Researcher: The target is the HicB-like antitoxin of toxin-antitoxin system domain-containing protein.

Target sequence: MPHYLIEIFWSDEDDGYIATVPDLPGCSAWGKTQTEAAREIEPAMTAWIDACRKSGDPIPNPSTQARQAA

Starting minibinder: MSEEEEEAEKFSNLIKSLIPEEPRRAKEVAERYKKKLKGEELEEAIILLLKIAKSGKREKKRKVLEKLAEAESAEEIIKALKEIVEEIKKELAQ

Modeller: The structures are computed, and every effect on binding is a prediction drawn from them, not a measurement.

Researcher: Binder S17 hydrogen-bonds with target S28. Will S17A let the binder engage the target more strongly?

Modeller: No, less strongly in the predictions, so the starting design remains the template. Alanine keeps the backbone hydrogen bond but loses the side-chain bond to the backbone of S28, and probably offers too little in return.

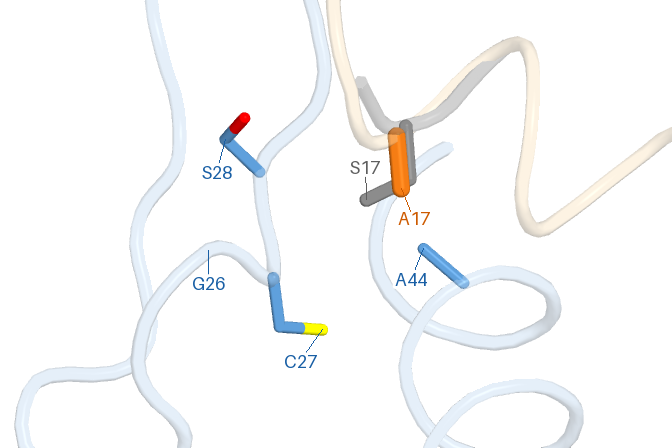
S17A beside target G26, S28 and A44, with the old side chain gray, the new one orange and target residues blue. Throughout, dashed lines are the polar contacts of just the one model drawn; a bond that most other predictions lack is treated as absent in the text.

Researcher: Binder P20, in a loop, rests against target S28, A29 and W30, while binder R58 forms salt bridges with target E13 and D14. With P20I/R58P, would the complex be more or less stable?

Modeller: Much less stable, as modelled. I20 trades W30 for target I18, and P58 makes no lasting contact. Losing the charge pairing and putting proline in a helix could both hurt, but the substitutions cannot be judged separately.

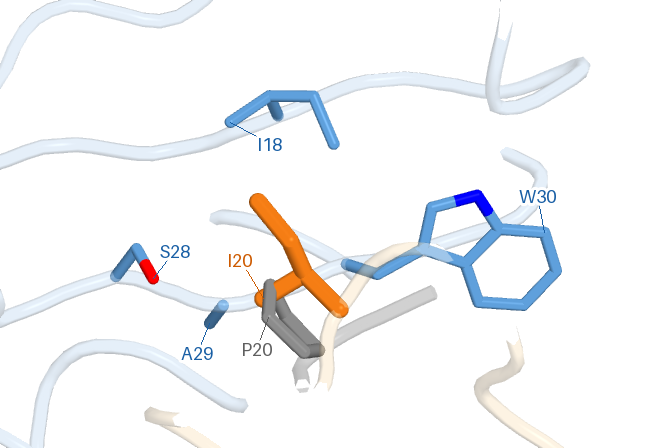
P20I with target I18, S28, A29 and W30.

Researcher: Binder I47 lies against target K54 and S55. Verdict on I47S?

Modeller: Predicted to be severely detrimental. The binder can no longer be placed reliably on the target. Serine is small and polar, so it probably removes nonpolar support needed at this end of the target helix.

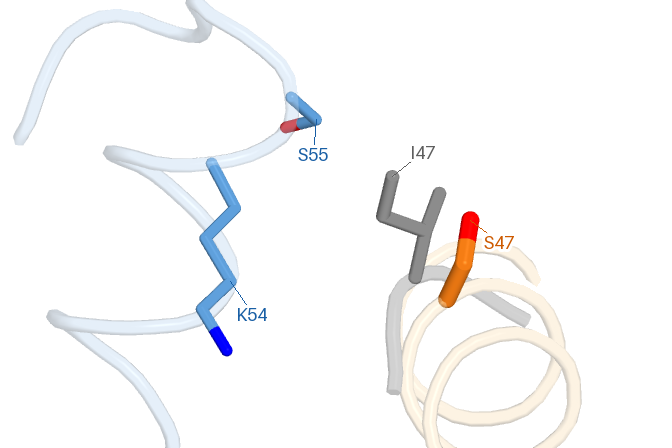
I47S with target K54 and S55.

Researcher: In the binder's first helix, N13 touches target P43 and L14 touches target A47. Weaker or stronger with N13L/L14F?

Modeller: Far weaker, by prediction. L13 still meets P43, and F14 extends to target W48 and A51. The contacts don't explain the drop, though the ring may be too bulky here.

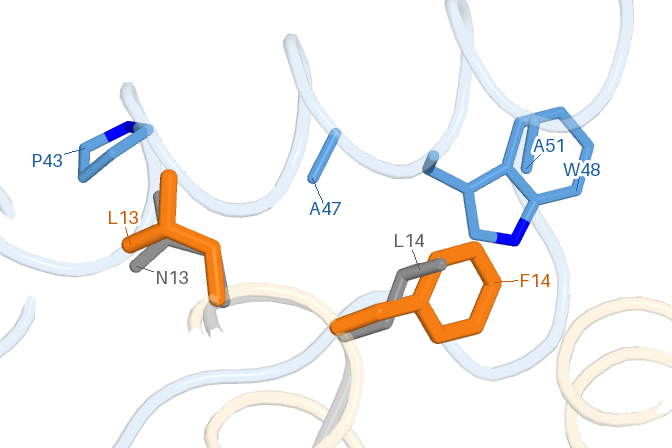
N13L/L14F with target P43, A47, W48 and A51.

Researcher: Binder L50 nestles against target W48, A51 and C52. Will L50F make the binder engage more strongly?

Modeller: No, the predicted strength is about the same, and the template stays. The ring adds target S55, but binder A53 loses target G26 and binder K54 loses target W48. Gains and losses may cancel.

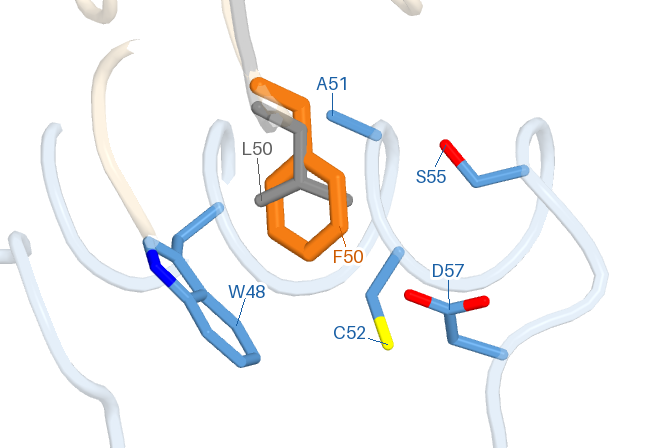
L50F with target W48, A51, C52, S55 and D57.

Researcher: E40K/L50Y changes that same leucine along with binder E40, which has no steady contact. Is the complex more or less stable?

Modeller: More stable in the model, and this design becomes the template. Y50 keeps the leucine's partners, adds target S55 and D57, and hydrogen-bonds to D57. Tyrosine plausibly suits a nonpolar patch with a polar rim. Binder K40 stays clear of the target, although this design alone cannot exclude a contribution from it.

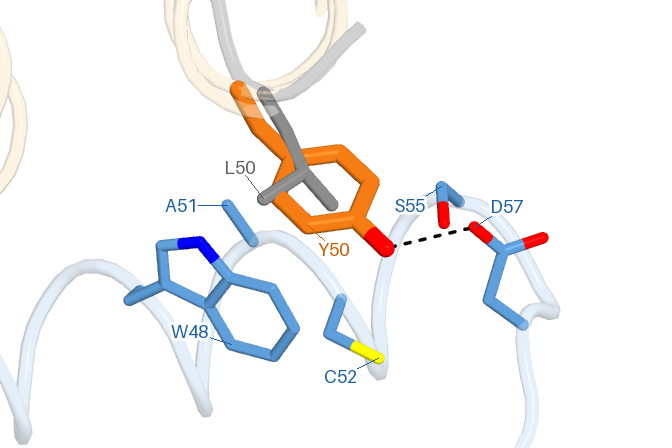
L50Y with target W48, A51, C52, S55 and D57.

Researcher: Binder A53 grazes target P25 and G26, and binder K54 forms a salt bridge with target D57. Verdict on A53T/K54E?

Modeller: Strongly detrimental, according to the predictions. T53 settles against G26 and E54 against target W48, but the salt bridge goes, as does binder Y50's packing with D57. An acid near that aspartate is a likely problem, though threonine may share the blame.

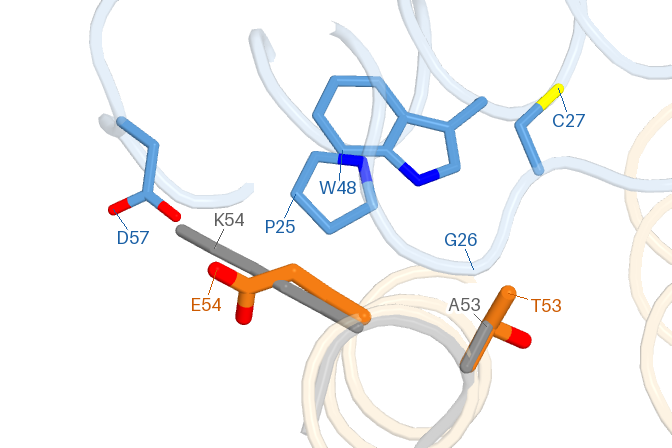
A53T/K54E with target P25, G26, W48 and D57.

Researcher: Binder K10 touches target A47 and pairs with target D50, near target K54. Binder K54 pairs with target D57. Weaker or stronger with K10E/K54S?

Modeller: Predicted to be far weaker, with no trustworthy binding arrangement. Each substitution removes a positive charge facing an aspartate, and E10 may also repel D50. Their individual costs are unknown.

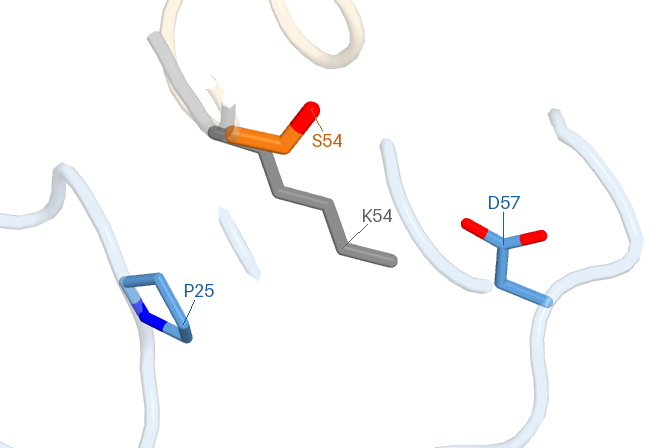
K54S near target P25 and D57, with the variant laid onto the earlier design's pose.

Researcher: Binder P20 lies along target S28, A29 and W30, and binder A53 skims target P25 and G26. Will P20S/A53H strengthen engagement?

Modeller: No, the model has it binding much less strongly. H53 hydrogen-bonds to the backbone of G26, but S20 only brushes target D14, and binder K16 loses its salt bridge to target E40. Proline's shape and rigidity may be missed, or histidine may displace the binder.

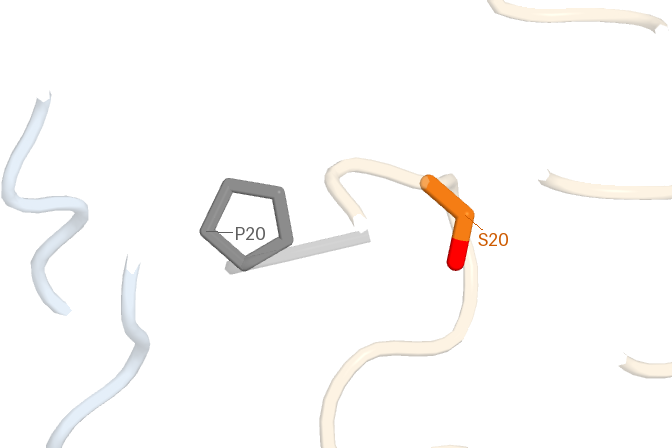
P20S, with the old binder laid onto the new pose and no target residue close enough to draw.

Researcher: Binder E7 pairs with target K54 near target D50, and binder S17 hydrogen-bonds to target G26 and S28. What does E7D/S17L do to the complex's stability?

Modeller: It is computed to be about equally stable, so the template is unchanged. D7 keeps the salt bridge. L17 retains the backbone bond to S28 and meets target A44. That nonpolar contact may replace serine's side-chain bonds in a way alanine could not.

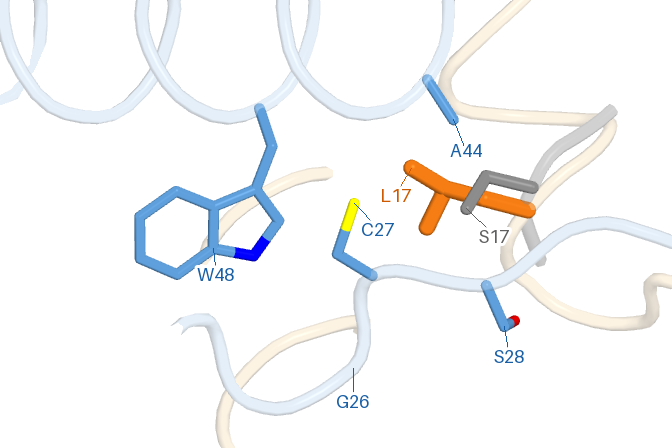
S17L with target G26, S28, A44 and W48.

Researcher: Binder L14 contacts target A47. Binder E21 touches target W30 and the like-charged D14. Verdict on L14V/E21M?

Modeller: Detrimental, as predicted. V14 hardly reaches A47, M21 keeps only D14, and binder I46 loses target A51. The shorter valine may leave a gap that outweighs any relief from removing the acid.

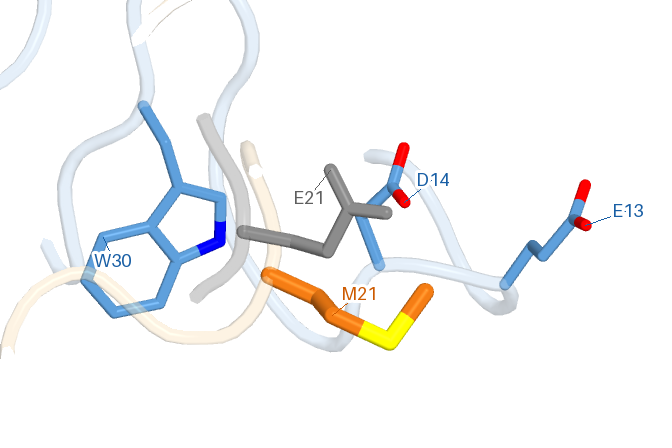
E21M with target E13, D14 and W30.

Researcher: Binder Y50 spans target W48, A51, C52, S55 and D57. Weaker or stronger with Y50A?

Modeller: The prediction is far weaker. Alanine manages only a faint contact with A51. Neighbouring binder residues gain contacts, but apparently cannot make up for the missing bulk.

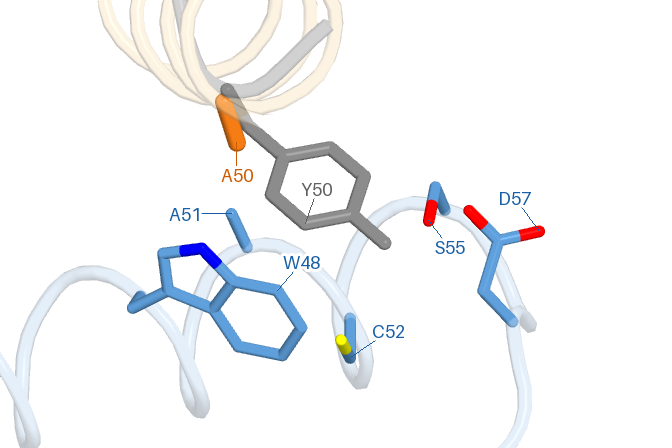
Y50A with target W48, A51, C52, S55 and D57.

Researcher: Binder S17 bonds to target G26 and S28, and binder A53 sits just within reach of target P25 and G26. Will S17Y/A53F give stronger engagement?

Modeller: No, predicted binding falls sharply. Y17 spreads over target S28, A29, E40, P43 and A44 and hydrogen-bonds to E40, yet F53 makes only glancing contact and binder P20 loses target W30. The rings may force a poorer overall fit.

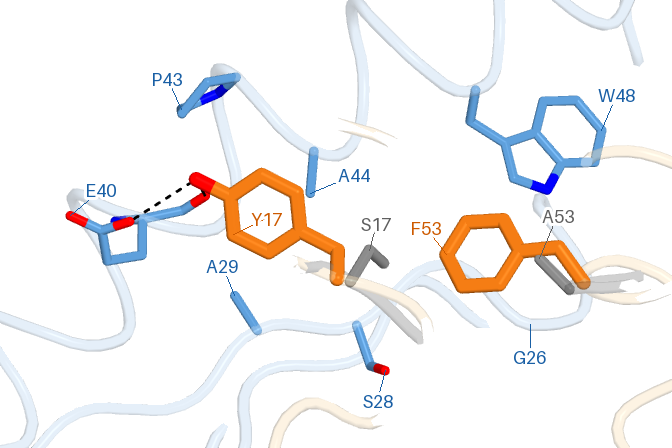
S17Y/A53F with target G26, S28, A29, E40, P43, A44 and W48.

Researcher: Binder E21 lies against target D14 and W30. With E21G, is the complex more or less stable?

Modeller: Predicted to be more stable, making this the new template. Glycine scarcely touches either residue. Binder P20 shifts from target S28 and A29 toward D14, and binder R58 now also leans on target E13. Removing an acid beside D14 probably eases repulsion, and glycine may let the loop settle.

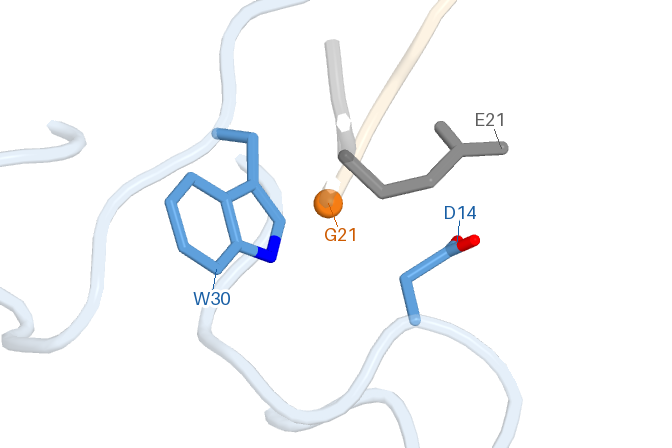
E21G with target D14 and W30.

Researcher: Binder R58 rests on target E13 and forms salt bridges with it and D14. Verdict on R58Y?

Modeller: Detrimental in the model. Tyrosine finds no steady partner, and binder P20 slips off target D14 and W30. This acidic patch seems to want a positive charge, which the earlier proline also lacked.

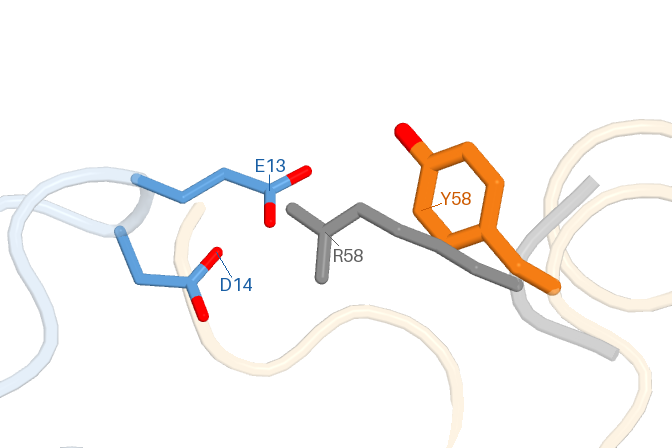
R58Y with target E13 and D14.

Researcher: Binder Y50 covers target W48, A51, C52 and S55 and hydrogen-bonds to target D57. Weaker or stronger with Y50W?

Modeller: Neither, by prediction, so the template keeps tyrosine. Tryptophan reaches all the same residues without the hydrogen bond. Covering the patch out to D57 may matter more than that particular bond.

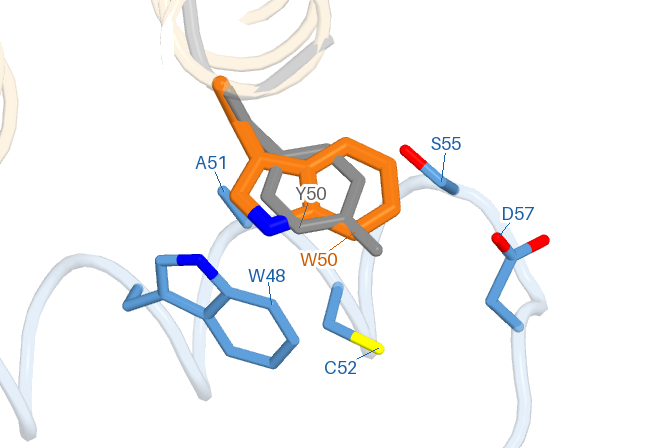
Y50W with target W48, A51, C52, S55 and D57.

Researcher: Binder K16 pairs with target E40, and binder G21 lightly touches target D14 and W30. Will K16V/G21E make the binder engage more strongly?

Modeller: No, it is expected to engage less strongly. V16 loses the salt bridge, E21 returns beside D14, and binder P20 leaves D14 and W30. Undoing the glycine substitution could account for this, so the cost of valine is unclear.

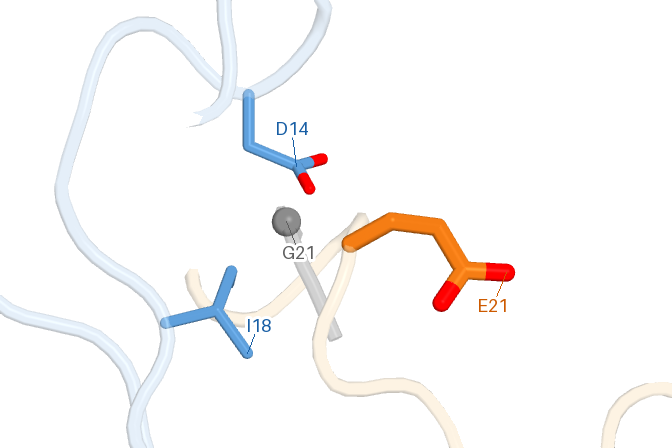
G21E near target D14 and I18, with the old binder laid onto the new pose.

Researcher: Binder Y50 extends from target W48 to S55 and D57. With Y50L, is the complex more or less stable?

Modeller: Less stable, as computed. Leucine holds target W48, A51 and C52 but falls short of S55 and D57. Binder K40 is still present, which supports crediting tyrosine for the earlier gain.

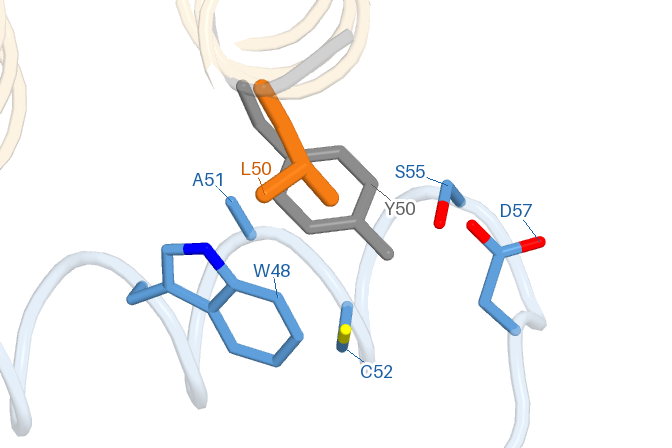
Y50L with target W48, A51, C52, S55 and D57.

Researcher: Which design is best overall?

Modeller: The template carrying E21G/E40K/L50Y. It is predicted to bind far better than the starting design, with a confidently modelled interface.

Final sequence: MSEEEEEAEKFSNLIKSLIPGEPRRAKEVAERYKKKLKGKELEEAIILLYKIAKSGKREKKRKVLEKLAEAESAEEIIKALKEIVEEIKKELAQ

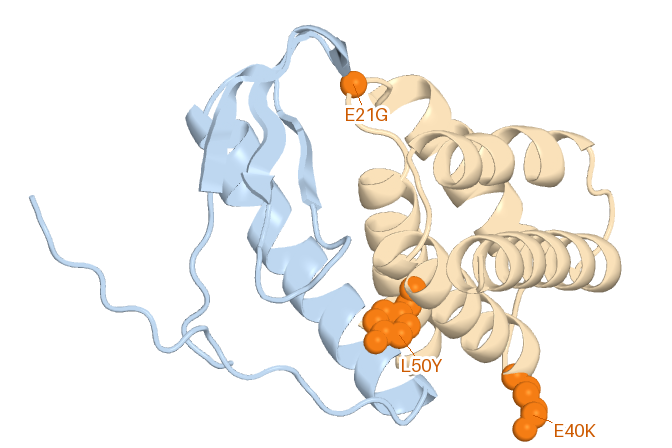
The final complex, with the target pale blue, the binder pale orange and side chains that differ from the start as orange spheres.

Researcher: What does this target want from a binder?

Modeller: The predictions favor a large aromatic at binder position 50, tyrosine or tryptophan, reaching from target W48 to D57. Beside it they favor nonpolar I47 against target K54 and S55. Cutting either down to a small residue is very costly in the models.

They also favor positive charges facing the target's acids, most clearly binder R58 at E13 and D14. Binder K10, K16 and K54, facing target D50, E40 and D57 respectively, fit that pattern, though each changes only alongside another substitution. At binder position 21, glycine is preferred to an acid beside target D14.

Binder position 17 accepts serine for hydrogen bonding or, apparently, leucine for nonpolar contact, while alanine falls short. On evidence from paired substitutions, the predictions favor keeping binder L14 and P20 and a small residue at 53. Avoid adding bulk merely to gain contacts: designs with a ring at binder position 14 or 17 touch more of the target there, yet are predicted to bind much less well.